Biochemist: The target is a YCII-related domain-containing protein from Pantoea, with this sequence: MLFAVRFYDRADRADIRKIYMDAHLQWLESVRSGVLIAGSLREHATAHPDGALWIVEAESKEAVETLLKQDPFWQVGLRHNVDIRLWSKAFDSPVTL

The starting minibinder is: SNMTYAELKEFDVRLQLAMAKALEKANKGMSPEAAEKLLEFFTKKILAVKKELERMKKEQENQ

Backbone model:
């Protein structure tokens, strides 16, 4: 199953995002078999990130929840909320970015 | 310290991972105020390592 995972970051924790970024990226690399697409969200091109959007392949919503709690960004309290929804491709062709 | 740039860079990432894990545990067992102070303390330690990395990088560029 594919899941869209939408994170909402604490506005008062933007500084810790930079400090823990290398740990976050190293962890993301280690789980790329499940977290197929990862990226930050911002309101406009010059804004600081205020969230993230992932596409995750997992057996259940509970598996997604267990996985995301391993993220250093989750562990340090950057994310104050998360939405997890089932996601489906509109087209059968592979997605490239 | 006698660390190379590469060794200190690896240490920086390991420190971030360890401190994130410790903060997760602290957030479950400490008051919000105590956990915030621990975050501040860990953040200062990581910033000190990053400052030393930047110093080493600039030294290499000037050679």
């Amino acid at each position: 199953m594919l899941f869209a995972v939408r994170f909402y970051d604490r506005a008062d924790r933007a500084d810790i995002r930079k400090i823990y970024m290398d740990a976050h990226l190293q962890w993301l690399e280690s789980v790329r078999s499940g977290v197929l697409i990862a990226g930050s969200l911002r309101e406009h091109a010059t804004a600081h990130p205020d969230g993230a959007l992932w596409i995750v392949e997992a057996e259940s919503k509970e598996a997604v929840e267990t996985l995301l709690k391993q993220d250093p960004f989750w562990q340090v309290g950057l994310r104050h909320n998360v939405d997890i929804r089932l996601w489906s491709k509109a087209f059968d062709s592979p997605v490239t970015l | 310290s006698n660390m190379t740039y590469a060794e200190l860079k690896e240490f920086d990432v390991r420190l971030q991972l360890a401190m994130a894990k410790a903060l997760e545990k602290a957030n479950k067992g400490m008051s919000p105020e105590a956990a915030e102070k621990l975050l501040e303390f860990f953040t200062k330690k990581i910033l000190a390592v990053k400052k030393e990395l930047e110093r080493m990088k600039k030294e290499q560029e000037n050679q």

Structural biologist: All structures and binding effects here are computed rather than measured, with a model scoring each interface.

Biochemist: With the starting binder as the template, what do L17Y and E24L do in its first helix?

Structural biologist: That design is far inferior by the score. Binder Leu17 rests against target Ala23, while Tyr17 also reaches target Trp27 and Pro72 and hydrogen bonds to the backbone of Ala23 and Trp27. Binder Leu24, like Glu24, lies against target Gln75. Binder Val13 loses touch with target Asp22, but the contacts don't readily explain so large a drop.

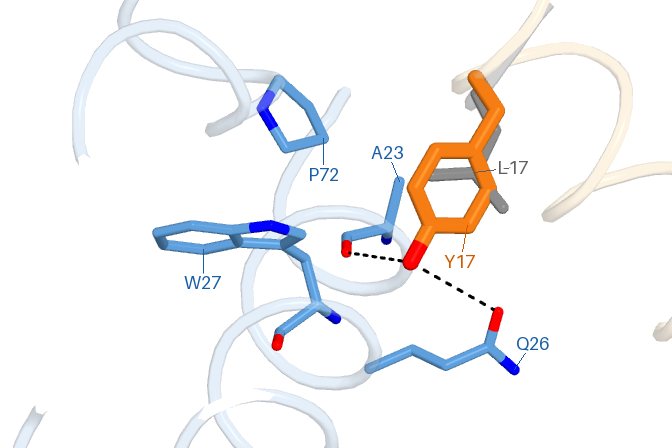
L17Y beside target Ala23, Gln26, Trp27 and Pro72, with the old side chain gray, the new one orange and target residues blue. Throughout, dashed lines are the polar contacts of just the one model drawn; the text goes by what most predictions agree on, which may be fewer bonds.

Biochemist: What about K50V, in the second helix?

Structural biologist: By the score, it is much inferior. Binder Lys50 lies against target Ile19 and forms a salt bridge with target Asp22. Valine has neither that reach nor that charge, which may be why the design has no reliable predicted placement.

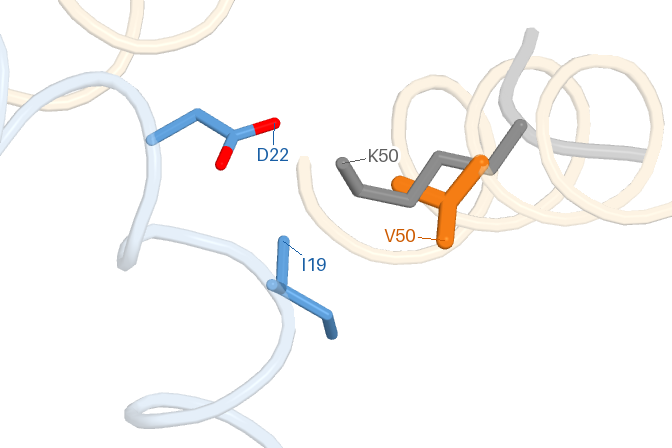
K50V with target Ile19 and Asp22.

Biochemist: And I46Y, one turn earlier?

Structural biologist: It is also far inferior. Binder Ile46 nestles against target Ile19 and Tyr20. The variant cannot be placed with confidence, so I can only infer that a larger ring with a polar tip fits this nonpolar patch poorly.

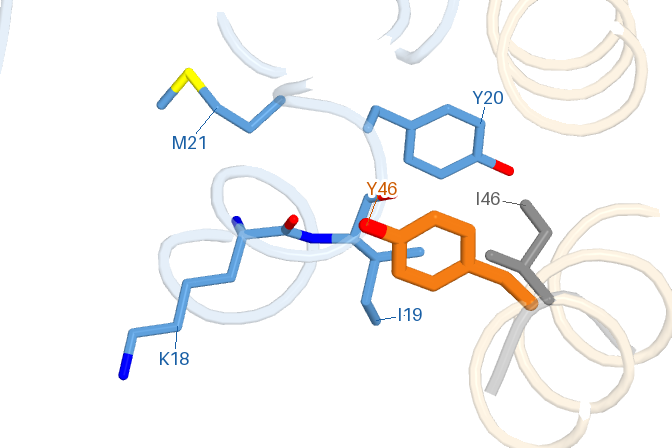
I46Y laid onto the template's pose, near target Ile19 and Tyr20.

Biochemist: How does T43I fare in the same helix?

Structural biologist: It scores as greatly inferior. Binder Thr43 and Ile43 both contact target Ile19, so the contacts leave this unexplained. Threonine's smaller size or its hydroxyl might matter.

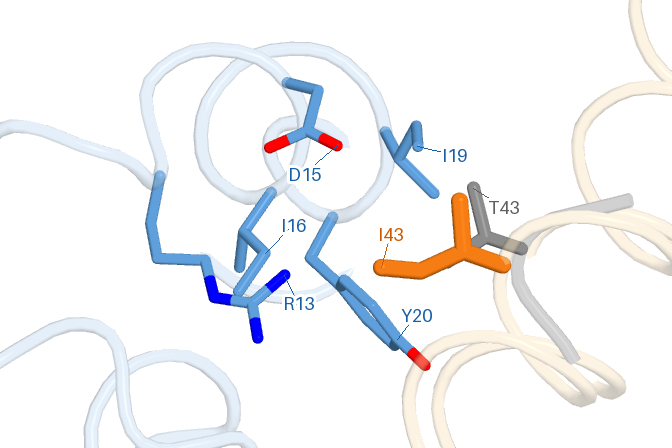
T43I among target Ile16, Ile19 and Tyr20.

Biochemist: What happens with F42Y and I46K together?

Structural biologist: The design is inferior by a wide margin. Binder residue 42, also in the second helix, only grazes target Tyr20 with either ring. Binder Lys46 keeps isoleucine's contact with Tyr20 but loses target Ile19. The binder shifts, bringing its Met19 and Leu39 against target Val76 and costing its Gln16 a hydrogen bond to the backbone of target Ala23. A charge on the nonpolar patch is a plausible cause, though neither change is isolated.

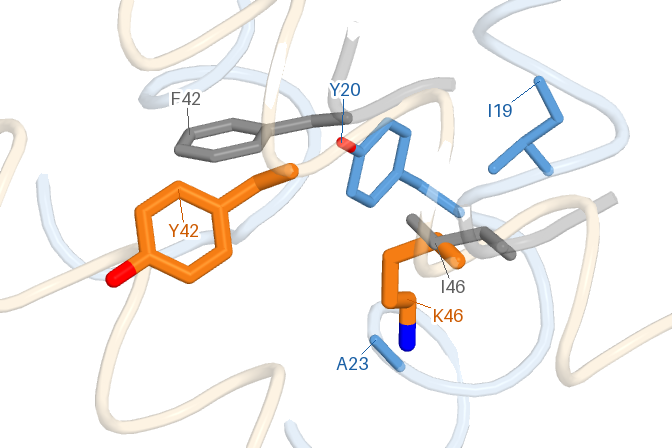
I46K and F42Y with target Ile19, Tyr20 and Ala23.

Biochemist: And Q16F paired with F42I?

Structural biologist: Far inferior by the score, with no dependable pose. In the template's first helix, Gln16 sits against target Tyr20 and Ala23 and hydrogen bonds to the latter's backbone. A phenylalanine side chain cannot make that bond. That may matter more than binder Phe42's light touch on Tyr20, but both change at once.

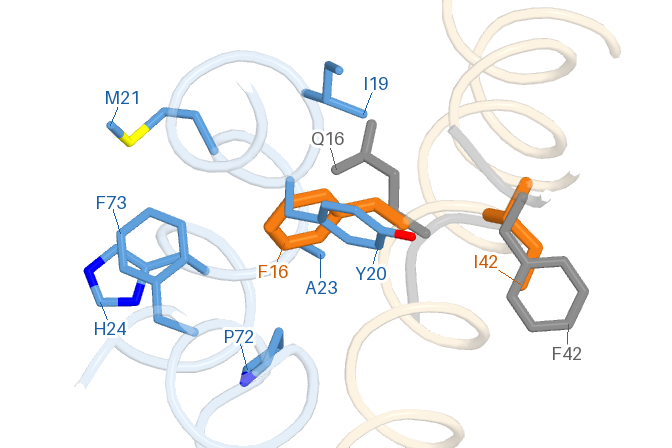
Q16F and F42I laid onto the template's pose, near target Tyr20, Ala23 and Pro72.

Biochemist: What does L23M do, further along the first helix?

Structural biologist: It is superior by the score and becomes the template. Binder Leu23 presses on target Val76, whereas Met23 only brushes Gln75 and Val76. Elsewhere, binder Glu24 gains a backbone-to-backbone hydrogen bond with target Gln75, and binder Leu39 meets target Tyr20. Flexible, unbranched methionine may let its neighbors settle more favorably.

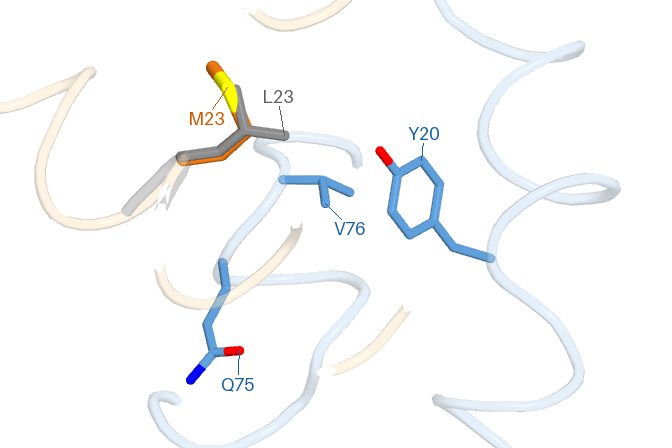
L23M with target Tyr20, Gln75 and Val76.

Biochemist: On that template, how do Q16I and L17R compare?

Structural biologist: They give a much inferior design. The template's Gln16 hydrogen bonds to the backbone of target Asp22 and Ala23, and its Leu17 leans on Ala23. No trustworthy arrangement emerges for the variant. Losing the glutamine amide could account for that, although arginine's share can't be separated here.

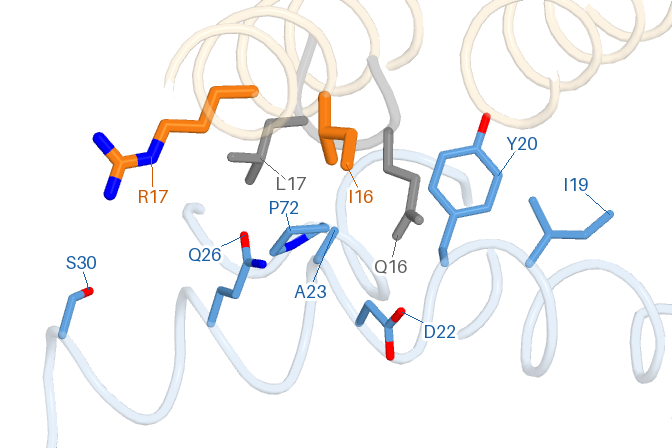
Q16I and L17R near target Tyr20, Asp22, Ala23 and Gln26.

Biochemist: What about L17H with E24Y?

Structural biologist: The score rates this pair superior, so both join L23M in the template. Binder His17 keeps leucine's contact with target Ala23 and adds a hydrogen bond to target Gln26. Binder Tyr24 retains glutamate's packing and backbone bond with target Gln75 while also reaching target Trp74. These gains seem to outweigh binder Val13 leaving target Gln26 and binder Leu39 leaving target Tyr20, but neither change can be credited alone.

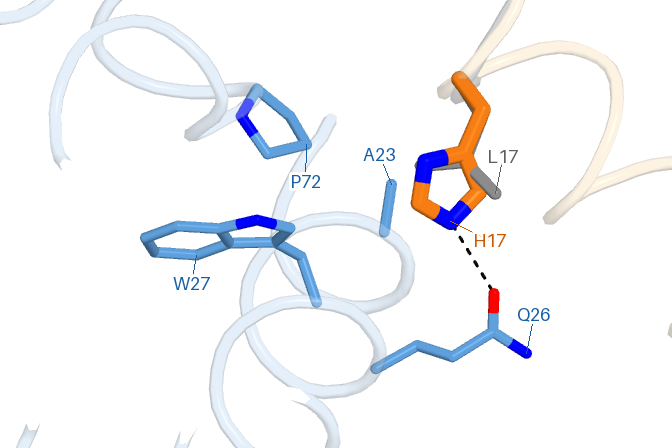
L17H with target Ala23, Gln26, Trp27 and Pro72.

Biochemist: How does M23K with T43S come out?

Structural biologist: Far inferior to the new template. Binder Met23 skims target Gln75 and Val76, and binder Thr43 rests on target Ile16 and Ile19. The variant's placement is uncertain. Lysine brings charge near a valine, and serine removes a methyl group beside two isoleucines, so either could be unfavorable.

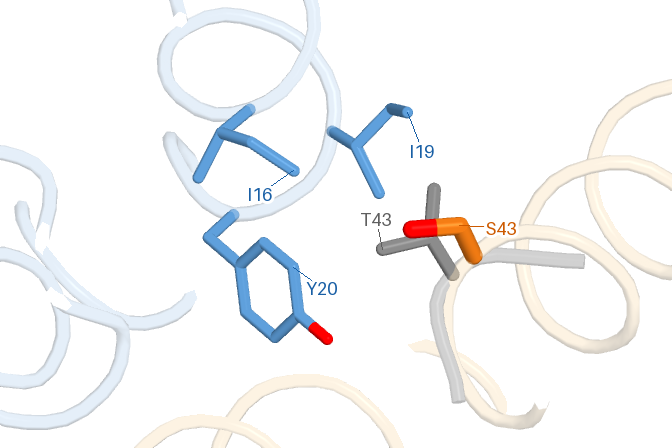
T43S laid onto the template's pose, beside target Ile16, Ile19 and Tyr20.

Biochemist: And Q16Y with F42I?

Structural biologist: This design is greatly inferior by the score and has no convincing pose. Binder Phe42 hardly meets target Tyr20, while binder Gln16 bonds to the target backbone. Tyrosine can hydrogen bond too, but its hydroxyl probably lies too far out to replace the amide. F42I may also contribute.

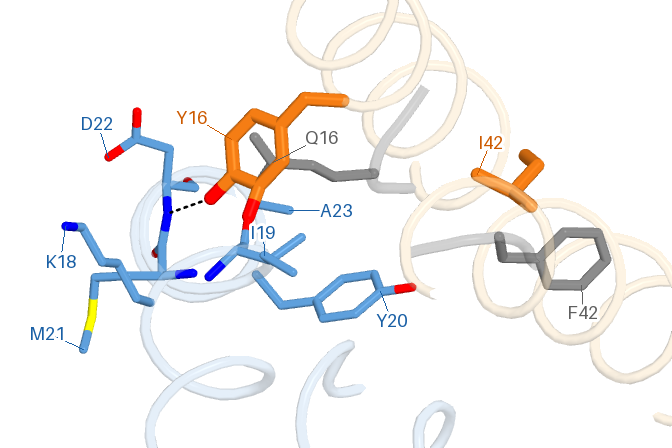
Q16Y and F42I near target Tyr20, Asp22 and Ala23.

Biochemist: What do H17R and F42Y give?

Structural biologist: A design about level by the score, so the template stays. Binder Arg17, like His17, touches target Ala23 and hydrogen bonds to Gln26, and binder Tyr42 stays as marginal to target Tyr20 as Phe42. Among other adjustments, binder Thr43 gains a hydrogen bond to Tyr20, and binder Leu39 trades target Arg13 for Val76. Arginine looks tolerable, which points toward Q16I as the trouble in its pairing with L17R.

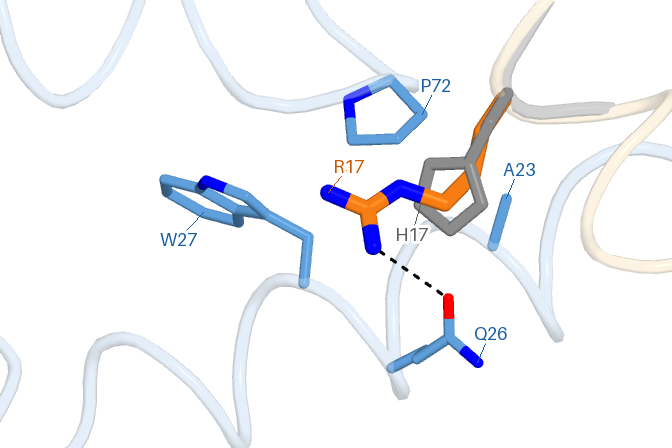
H17R with target Ala23, Gln26, Trp27 and Pro72.

Biochemist: What is the effect of A20I, in the first helix?

Structural biologist: It is inferior by a large margin. The methyl group of binder Ala20 tucks against target Tyr20 and Pro72. With isoleucine the complex is not confidently predicted, which suggests little room for a bigger side chain.

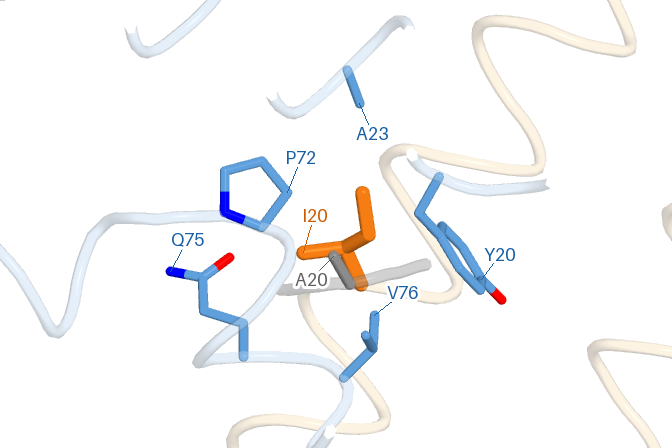
A20I among target Tyr20, Ala23, Pro72 and Val76.

Biochemist: And Q16L by itself?

Structural biologist: Far inferior by the score, again without a reliable pose. Leucine is close to glutamine in size but cannot reproduce binder Gln16's hydrogen bonds to the backbone of target Asp22 and Ala23. Since this change stands alone, it is the clearest sign that the amide matters.

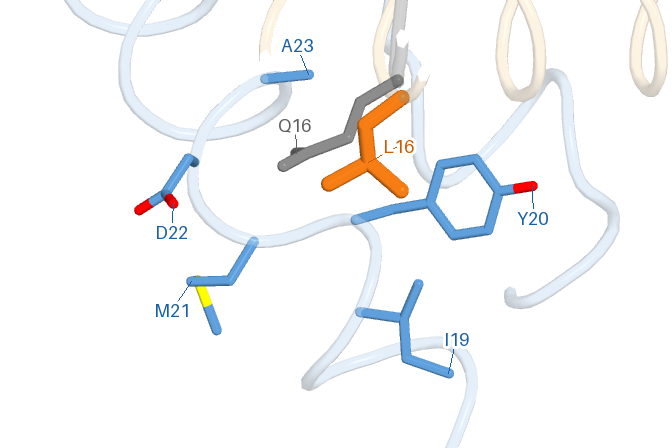
Q16L laid onto the template's pose, near target Tyr20, Asp22 and Ala23.

Biochemist: How about A20L combined with F42Y?

Structural biologist: The combination is much inferior. Binder Leu20 keeps alanine's contact with target Pro72 but loses target Tyr20, which binder residue 42 still only grazes. Binder Gln16 also comes off Tyr20, while binder Met19 moves against it. Together with A20I, this suggests that bulk at binder position 20 disturbs the surrounding fit, though the leucine is not isolated.

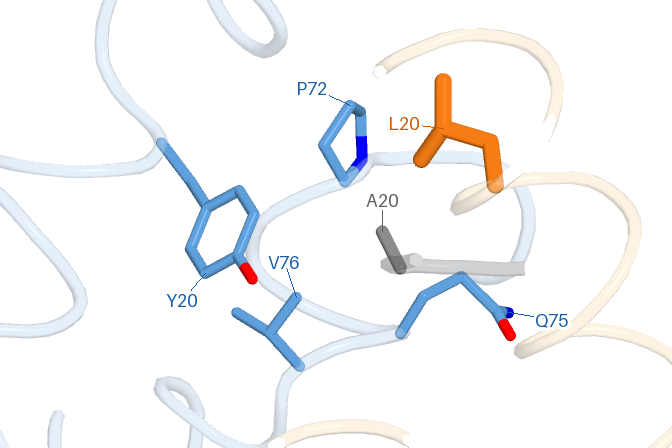
A20L with target Tyr20, Pro72, Gln75 and Val76.

Biochemist: What happens with Q16Y and K21Y, both in the first helix?

Structural biologist: The score marks the design far inferior, and its pose is unresolved. Binder Lys21 has only a glancing contact with target Gln75. Losing binder Gln16's bonds to the target backbone is the likelier cause, consistent with the other replacements there.

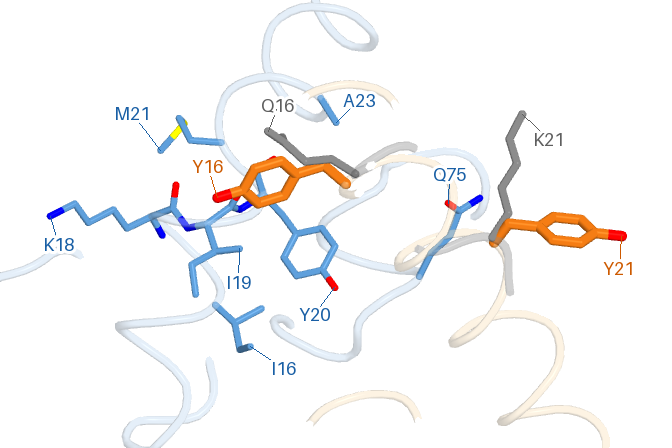
Q16Y and K21Y laid onto the template's pose, near target Tyr20, Ala23 and Gln75.

Biochemist: How does K50I compare?

Structural biologist: It is greatly inferior. Binder Ile50 scarcely reaches target Ile19 and lacks lysine's salt bridge to target Asp22. Binder Gln16 also swaps its backbone partner Asp22 for Ile19, and binder Leu39 leaves target Arg13. As with valine, a short, branched side chain seems a poor substitute for a long, charged one.

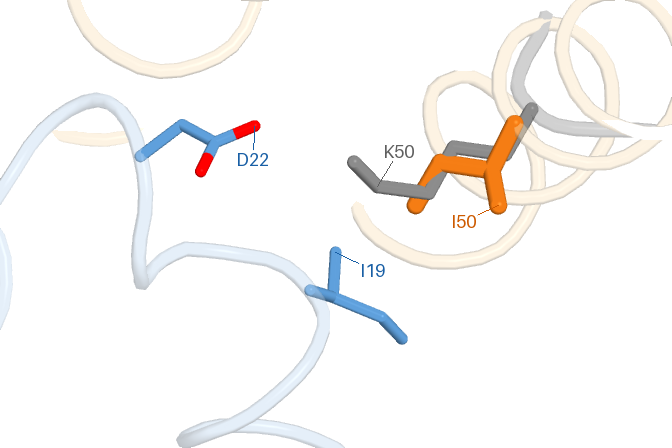
K50I with target Ile19 and Asp22.

Biochemist: And M19S, in the first helix?

Structural biologist: That is superior by the score and is carried into the template. Binder Met19 only brushes target Tyr20, whereas Ser19 hydrogen bonds to it. A small polar side chain probably suits the tyrosine's hydroxyl, turning a loose contact into a specific one.

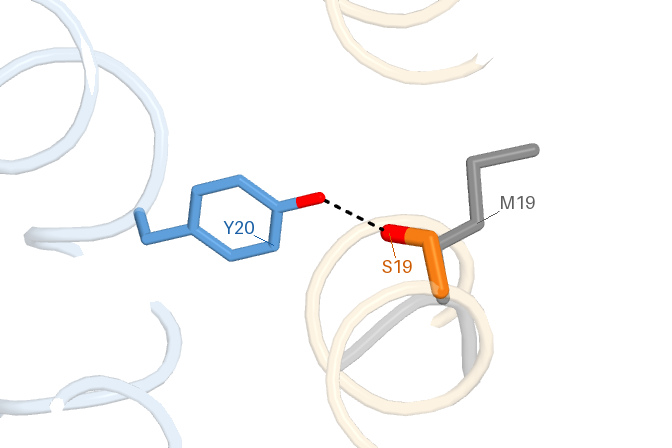
M19S with target Tyr20.

Biochemist: What does D12K do, earlier in that helix?

Structural biologist: The score is essentially unchanged, and the template keeps Asp12. That binder residue sits near the like charge of target Asp22, and Lys12 forms a salt bridge there instead. However, binder Lys50 loses its own bridge to Asp22 and its contact with target Ile19, so gain and loss may cancel.

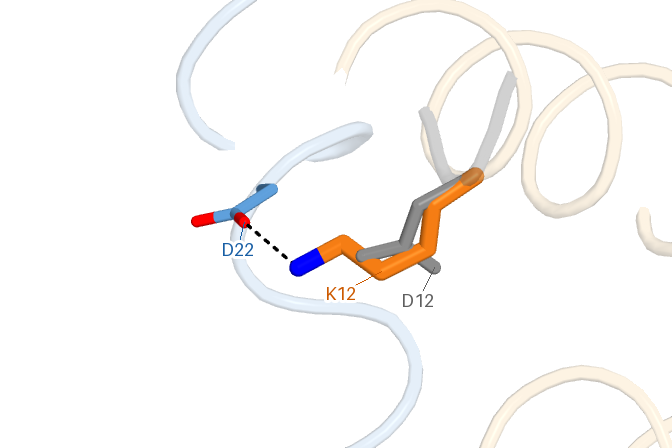
D12K with target Asp22.

Biochemist: Which design is best overall?

Structural biologist: The one carrying L17H, M19S, L23M and E24Y. It is far superior to the start by the score, and its interface is confidently predicted. Its sequence is: SNMTYAELKEFDVRLQHASAKAMYKANKGMSPEAAEKLLEFFTKKILAVKKELERMKKEQENQ

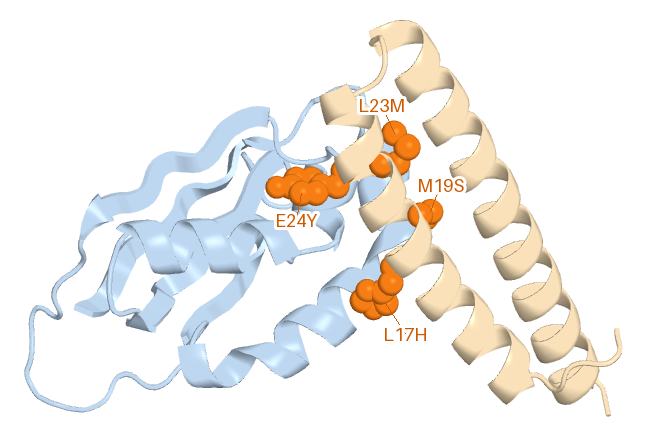
The whole final complex, with the target pale blue, the binder pale orange and side chains that differ from the start as orange spheres.

Biochemist: So what does this target want from a binder?

Structural biologist: The predictions favor two helices gathered around target Ile19, Tyr20 and Ala23. On the binder's first helix, they favor Gln16, whose amide bonds to the target backbone, and a small Ala20 against target Tyr20 and Pro72. Binder Ser19 gives Tyr20 a hydrogen bond partner, and flexible Met23 rests on target Val76 in the final model. Binder His17, bonding to target Gln26, and aromatic Tyr24, against target Trp74 and Gln75, are favored as a pair. Arginine also appears acceptable at 17.

On the second helix, they favor nonpolar Ile46 against target Ile19 and Tyr20, Thr43 beside Ile19, and a long, positive Lys50 reaching target Asp22. The final model also has salt bridges from binder Lys9 to target Asp22 and binder Glu36 to target Arg13, plus packing by binder Val13, Leu39 and Leu47, though no change tests those.

They disfavor replacing binder Gln16 with nonpolar or aromatic residues, enlarging Ala20, putting tyrosine or probably lysine at 46, making Thr43 an isoleucine, or trading Lys50 for a branched hydrophobic residue. An added contact need not improve predicted binding, especially when it displaces an existing one.